Mutational analysis of a nanobody against immunity protein 22

The target is immunity protein 22 of a Burkholderiaceae polymorphic toxin system.

Target sequence: MGHMHKDLKVSAWIGKFSGAHDLIHYVETGYDPSGNSTNQFWSEIGISWFDDDFREASILSSGNDTLADELQEFSYGETFADELFRRLTQMRQPGMDGLILLYDFDYPNVGGQRLRSRVAFVGTFDYRK

Starting nanobody, numbered sequentially along the chain: EVQLVESGGGLVQPGGSLRLSCAASGFYFGLYAMGWFRQAPGQEREFVAAIGSTGSRTDYSDSAEGRFTISRDNAKNTVYLQMNSLKPEDTGVYFCARRRLIRRDTENAVWGQGTQVTVSS

Backbone model:
Amino acid sequence: MGHMHKDLKVSAWIGKFSGAHDLIHYVETGYDPSGNSTNQFWSEIGISWFDDDFREASILSSGNDTLADELQEFSYGETFADELFRRLTQMRQPGMDGLILLYDFDYPNVGGQRLRSRVAFVGTFDYRK
Amino acid sequence: EVQLVESGGGLVQPGGSLRLSCAASGFYFGLYAMGWFRQAPGQEREFVAAIGSTGSRTDYSDSAEGRFTISRDNAKNTVYLQMNSLKPEDTGVYFCARRRLIRRDTENAVWGQGTQVTVSS
Repeated sequence: MGHMHKDLKVSAWIGKFSGAHDLIHYVETGYDPSGNSTNQFWSEIGISWFDDDFREASILSSGNDTLADELQEFSYGETFADELFRRLTQMRQPGMDGLILLYDFDYPNVGGQRLRSRVAFVGTFDYRK
Repeated sequence: EVQLVESGGGLVQPGGSLRLSCAASGFYFGLYAMGWFRQAPGQEREFVAAIGSTGSRTDYSDSAEGRFTISRDNAKNTVYLQMNSLKPEDTGVYFCARRRLIRRDTENAVWGQGTQVTVSS
């Protein structure tokens, strides 16, 4: 079994952002003068392309008081929010409020992520449609 | 505060056209998919069309395919539905929906107040 996109897998990252504007700038796709796509998030997690129509990103409330409810609001969140919540509560630092999800994507390992990344890999979770 | 305001509905004869608009505010429009749903009296909301956050992907119900076109202008925070070849069965209230991904269900959608479309001779 080589590297493959896995239907029904969602991969998650969490990081510090100064707000939704900062997060969208980080994840949005631009183009350089040669017409090549650019994307700071892709560069930092070590991928060359992803279909942004399968990406969700949002600024979470600070702390964990409403976190469980917020995670269920993501697409198909009822099916993976409990495990994502558990992982986030183990590793989330103060100010890590920017959550990024890539659906139908099984991120192979943290070894591909750059050392100076704005985001930390949280995990890959099974989900159901 | 998230707000979605639909406009462009009205009364039209069968075979006619309408262009619906949905003005969005209170969120970063470019991070979200958008959809159009419709509801006739006594019926559940029915999927019509959806468009991805970048505008590159679309999905249409069987009844909309070939007649309706969804589009978006991220600079204006607006999503549109061009409706051509309208039929009496297209009559209903049309709702704009904010979605995180393209989806046909209503789960976790944020809704506008709707705009009435009536197709009648």

All structures and binding changes described here are computed predictions, not measurements.

The first mutant carries Gly30→Arg in CDR1, where the glycine only grazes target Ile24 and Arg55. Computationally, it binds more favorably than the starting design and becomes the incumbent, the design on which further mutations are made. Arg30 forms a salt bridge with target Glu28, and this charge pair, which glycine cannot supply, probably accounts for the gain.

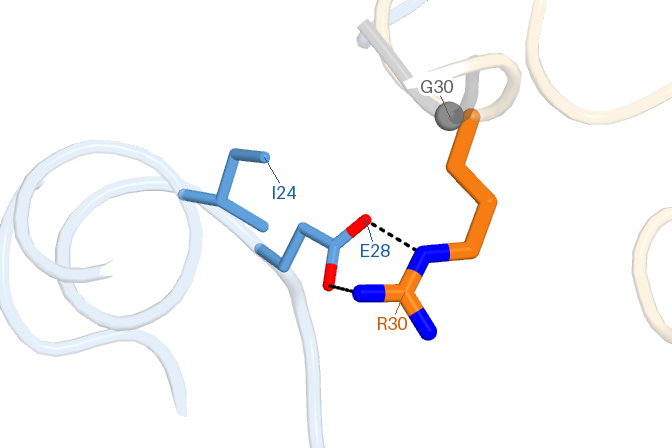
Gly30→Arg beside target Ile24 and Glu28, with the old residue in gray, the new in orange and the target's residues in blue. Each close-up shows one of several predicted models, with close polar atoms joined by dashes; only those that persist from model to model count as bonds in the text.

Ser56→Val replaces a CDR2 serine that hydrogen-bonds to target Asp53. Predicted binding moves in neither direction, and the incumbent stays. Valine has no hydroxyl and merely brushes Asp53, which suggests that the hydrogen bond contributes little.

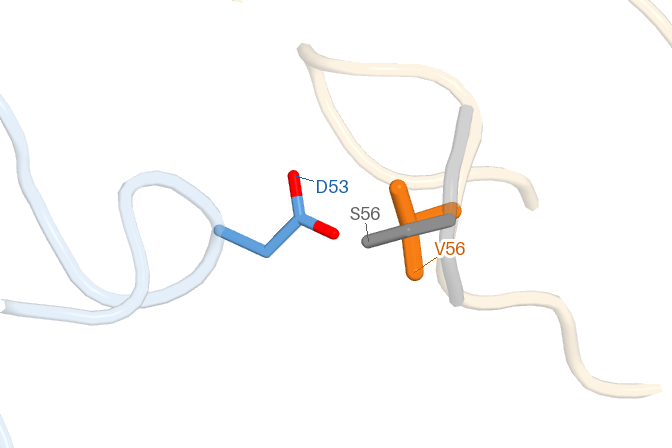
Ser56→Val beside target Asp53.

The next mutant combines Ser56→Arg with Glu107→Lys in CDR3. Ser56 hydrogen-bonds to target Asp53, while Glu107 has no stable partner, although it lies near the like-charged target Glu78 in the starting design. The pair seems to enhance predicted affinity, and both mutations are carried forward. Lys107 rests against Glu78, and Arg56 lightly touches target Asp51, Asp52 and Asp53. In CDR1, Leu31 gains contact with target Ala57 and Tyr28 loses contact with target His21. A more positive binder plausibly suits these acidic surfaces, but this mutant alone cannot apportion the credit.

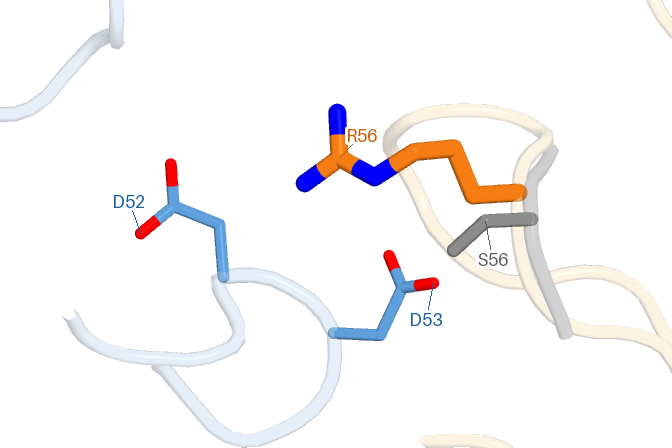
Ser56→Arg beside target Asp52 and Asp53.

Leu101→Arg alters a CDR3 leucine nestled among target Phe54, Glu56, Ser75 and Tyr103. In the model, this variant underperforms the incumbent by a wide margin and is dropped. Arg101 still touches Phe54 and Ser75 and adds a salt bridge with Glu56, but it loses Tyr103. The charge pair apparently cannot replace the fit of a compact hydrophobic side chain against the aromatic rings.

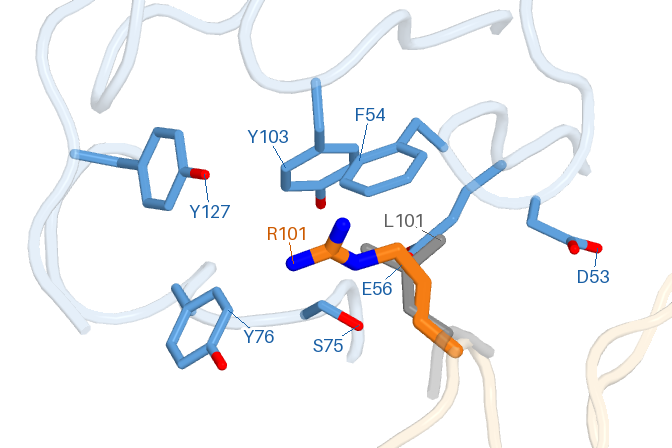
Leu101→Arg among target Phe54, Glu56, Ser75, Tyr103 and their neighbors.

Leu31→Tyr changes a CDR1 residue that lies against target Ile24 and Ala57. Of the incumbent and this variant, the better predicted binder is the incumbent. Tyr31 keeps Ile24, reaches target Arg55 and hydrogen-bonds to target Glu28, but gives up Ala57. Binder Tyr28 also regains target His21. The small nonpolar patch may simply accommodate leucine better than a larger, polar-tipped ring.

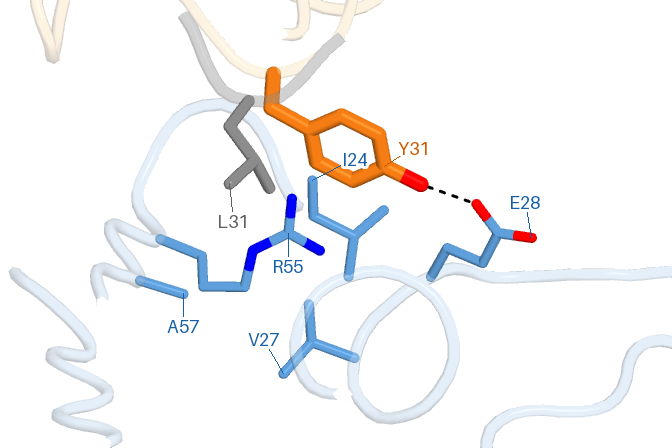
Leu31→Tyr among target Ile24, Val27, Glu28, Arg55 and Ala57.

Gly52→Glu and Ser53→Arg are made together in CDR2, where Gly52 skims target Asp53 and Ser53 hydrogen-bonds to it through the binder backbone. The double mutant is predicted to be a much poorer binder than the incumbent. Arg53 hydrogen-bonds to the backbone of target Asp52, Asp53 and Arg55, but Glu52 places a negative charge against Asp53. Binder Arg56 and Arg57 gain salt bridges, while Arg57 loses its backbone hydrogen bond and its close fit against target Asp53 and Phe54. Repulsion and crowding at position 52 are plausible causes, although neither mutation is tested alone.

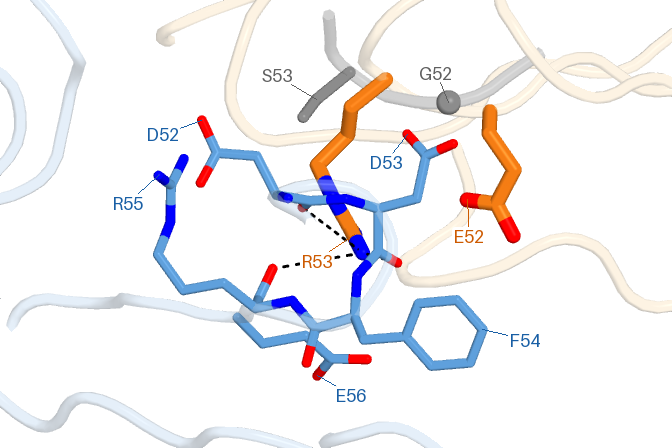
Gly52→Glu and Ser53→Arg beside the target stretch from Asp52 to Glu56.

Arg56→Asn removes an arginine in glancing contact with target Asp51, Asp52 and Asp53. Computationally, the mutant binds comparably to the incumbent, which keeps Arg56. Asn56 only grazes Asp53, while binder Tyr28 gains target His21 and binder Leu31 loses target Ala57. With valine also tolerated here, position 56 appears to matter little, and the earlier gain from Ser56→Arg with Glu107→Lys probably comes mostly from position 107.

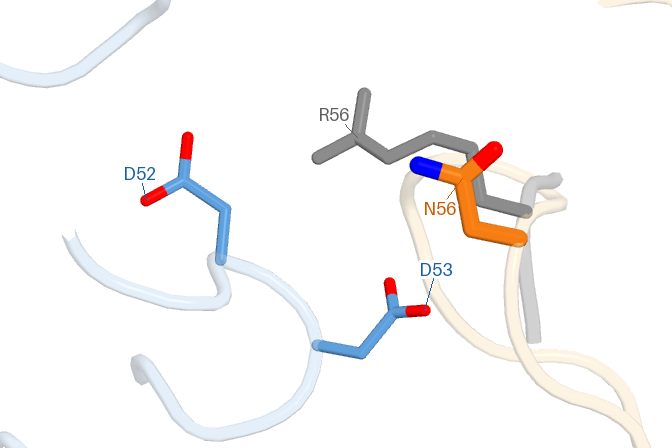
Arg56→Asn beside target Asp52 and Asp53.

Lys107→Tyr replaces the CDR3 lysine that lies against Glu78 on a target helix. The direction of predicted binding is sharply downward. Tyr107 still contacts Glu78 and even hydrogen-bonds to it. Elsewhere, binder Thr54 meets target Asp52 and binder Arg56 forms a salt bridge with target Asp51. Since lysine appears preferable to both tyrosine and glutamate, positive charge is probably what counts at this position.

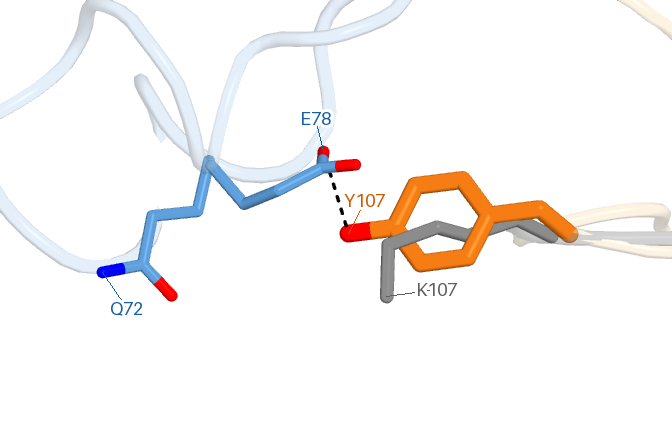
Lys107→Tyr beside target Gln72 and Glu78.

Another mutant pairs Arg57→His with Leu101→His. Arg57, in CDR2, forms a salt bridge with target Asp51, makes a backbone hydrogen bond to Asp53 and lies along Asp53 and Phe54. Leu101 sits among target Phe54, Glu56, Ser75 and Tyr103. Together the mutations seem to diminish computed affinity. His57 keeps its neighbors but trades the salt bridge for a hydrogen bond. His101 retains only Phe54 and adds a hydrogen bond to the backbone of target Asp53. Other CDR2 residues gain contacts, while binder Leu31 and Arg100 lose some. The lost charge pair, the reduced packing or both could be responsible.

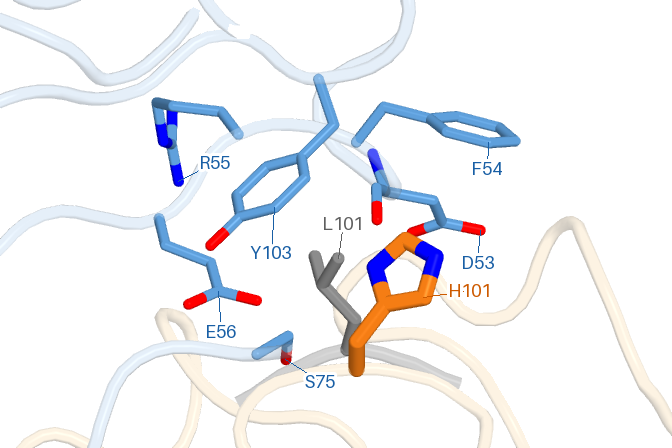
Leu101→His among target Asp53, Phe54, Arg55, Glu56, Ser75 and Tyr103.

Thr54→Arg changes a CDR2 threonine that sits against target Asp53 and hydrogen-bonds to it through both backbone and side chain. The variant's modelled binding falls short of the incumbent's. Arg54 gives up these contacts for a salt bridge with target Asp52, as binder Arg57 gains one with Asp53 and binder Leu31 loses target Ala57. Even on an acidic loop, well-placed hydrogen bonds appear to be worth more here than added positive charge.

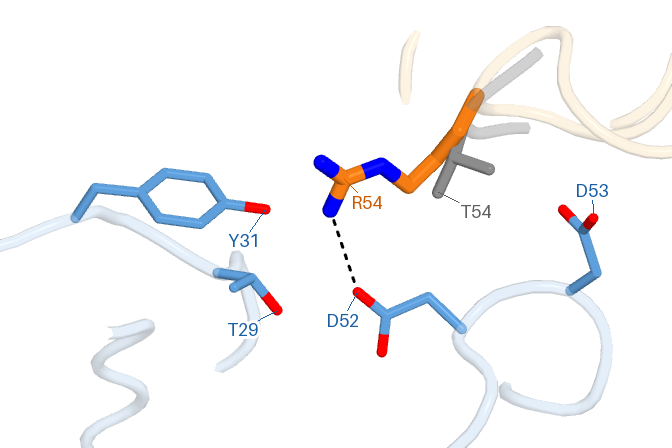
Thr54→Arg among target Thr29, Tyr31, Asp52 and Asp53.

Arg103→Phe replaces a CDR3 arginine that leans on target Tyr76. Of the two designs, the incumbent is by far the better predicted binder. Phe103 finds no lasting contact with the target. The long, flexible arginine probably reaches Tyr76 in a way the rigid ring cannot, and its charge may also suit both that aromatic partner and the acidic site.

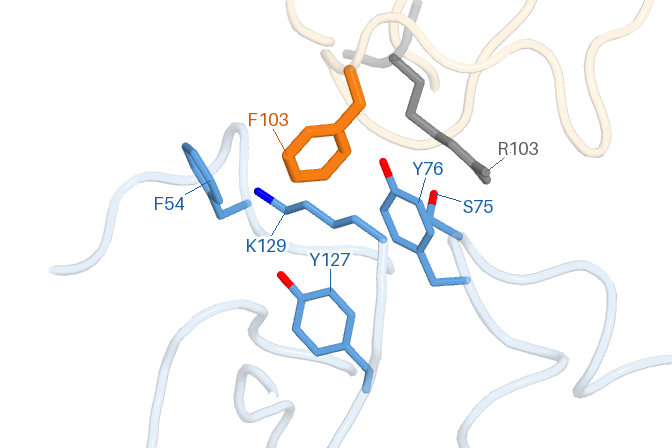
Arg103→Phe among target Phe54, Ser75, Tyr76, Tyr127 and Lys129.

Arg30→Ser and Leu101→Tyr together alter the arginine paired with target Glu28 and the leucine seated against target Phe54, Glu56, Ser75 and Tyr103. This mutant is expected to be a far poorer binder than the incumbent. The nanobody docks in a different orientation, with Ser30 lacking a stable partner and Tyr101 touching target Glu56 and Phe74. Disturbing anchors in both CDR1 and CDR3 may undermine the original binding mode, though this mutant cannot separate their effects.

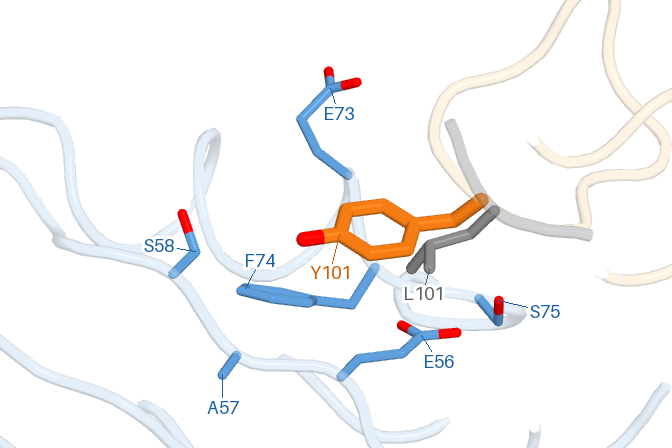
Leu101→Tyr near target Glu56, Phe74 and Ser75, with the old binder superimposed on the new pose.

Arg100→Lys shortens a CDR3 residue that lies against target Glu56 and Phe74 and hydrogen-bonds to the backbone of target Glu73. Computationally, the mutant binds less favorably than the incumbent. Lys100 touches the same residues but lacks the hydrogen bond. Binder Tyr28, Arg56 and Arg103 gain contacts, and binder Leu31 loses target Ala57. Because charge is conserved, the preference probably reflects the shape and hydrogen-bonding reach of arginine's guanidinium group.

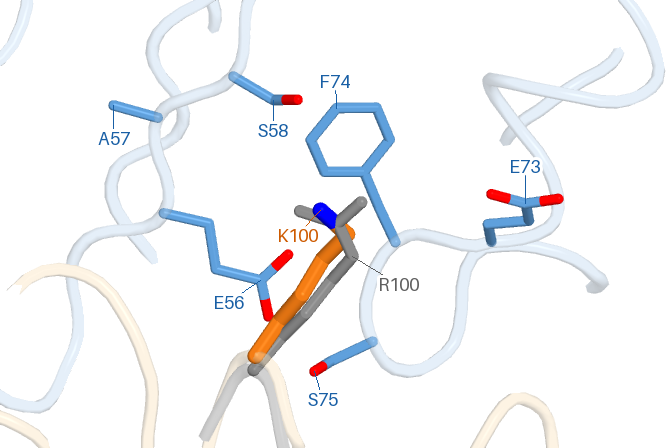
Arg100→Lys among target Glu56, Glu73, Phe74 and their neighbors.

Arg30→Gly restores the starting residue in place of the arginine that pairs with target Glu28. Predicted binding moves downward, so Arg30 stays. Gly30 makes no persistent contact, while binder Tyr28 gains target His21 and binder Leu31 loses target Ala57. The reversal mirrors the first mutant and suggests that the salt bridge still contributes after the mutations at positions 56 and 107.

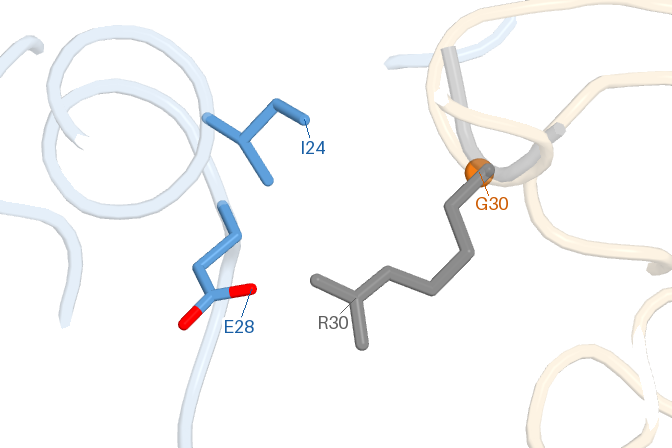
Arg30→Gly beside target Ile24 and Glu28.

Ser53→Ile changes a CDR2 serine whose backbone hydrogen-bonds to target Asp53. The mutation seems to enhance predicted affinity, and this mutant becomes the incumbent. Ile53 keeps the same backbone bond, while binder Thr54 gains contact with target Asp52 and binder Tyr28 with target His21. Both contacts also appear in poorer mutants, so they do not clearly explain the gain. One possibility is that the branched side chain steadies the loop.

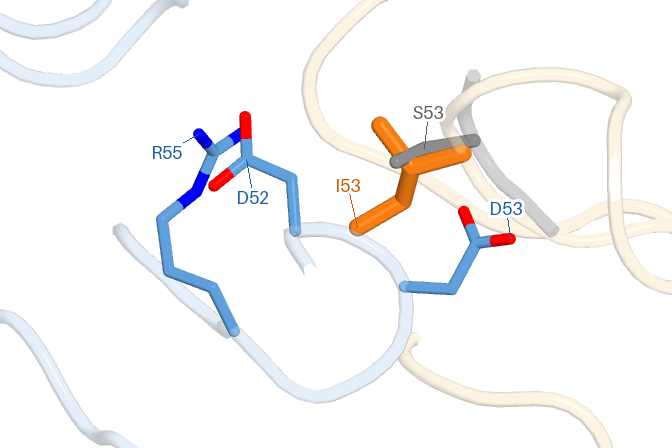
Ser53→Ile beside target Asp52, Asp53 and Arg55.

The best design of the series carries Gly30→Arg, Ser53→Ile, Ser56→Arg and Glu107→Lys. It is predicted to bind far better than the starting nanobody, and its interface is modelled with confidence.

Final sequence: EVQLVESGGGLVQPGGSLRLSCAASGFYFRLYAMGWFRQAPGQEREFVAAIGITGRRTDYSDSAEGRFTISRDNAKNTVYLQMNSLKPEDTGVYFCARRRLIRRDTKNAVWGQGTQVTVSS

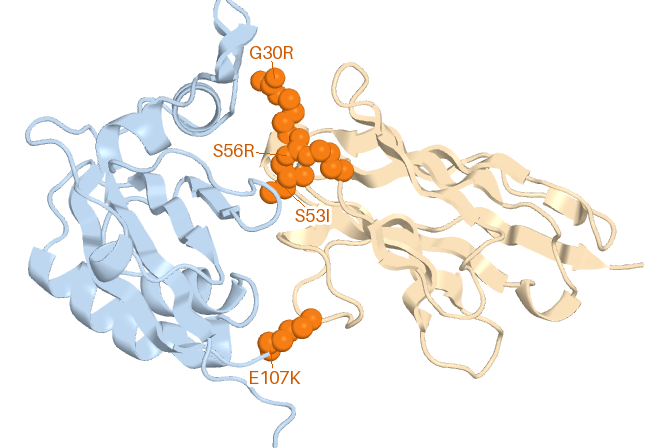
The final complex, with the target in pale blue, the binder in pale orange and the side chains that differ from the start as orange spheres.

Against this target, the predictions favor positive charge placed opposite particular acidic residues: binder Arg30 at target Glu28, binder Lys107 at target Glu78 and probably binder Arg57 at target Asp51, although Arg57 is never varied alone. In CDR3 they favor arginine over lysine at position 100, against target Glu56 and Phe74, and over phenylalanine at position 103, against target Tyr76. Leucine is preferred at binder position 31, on target Ile24 and Ala57, and at position 101, on target Phe54 and Tyr103. In CDR2 they favor a hydrogen-bonding threonine at position 54, facing target Asp53, with isoleucine beside it at 53, whereas position 56 tolerates varied side chains. Binder Tyr28 and Asn108 also contact the target but remain untested.

The predictions disfavor bulky or charged replacements for the leucines, loss of the positive side chains at positions 30, 103 and 107, and probably acidic residues facing target Asp53 or Glu78. They also weigh against gaining a salt bridge or hydrogen bond at the cost of an existing close fit.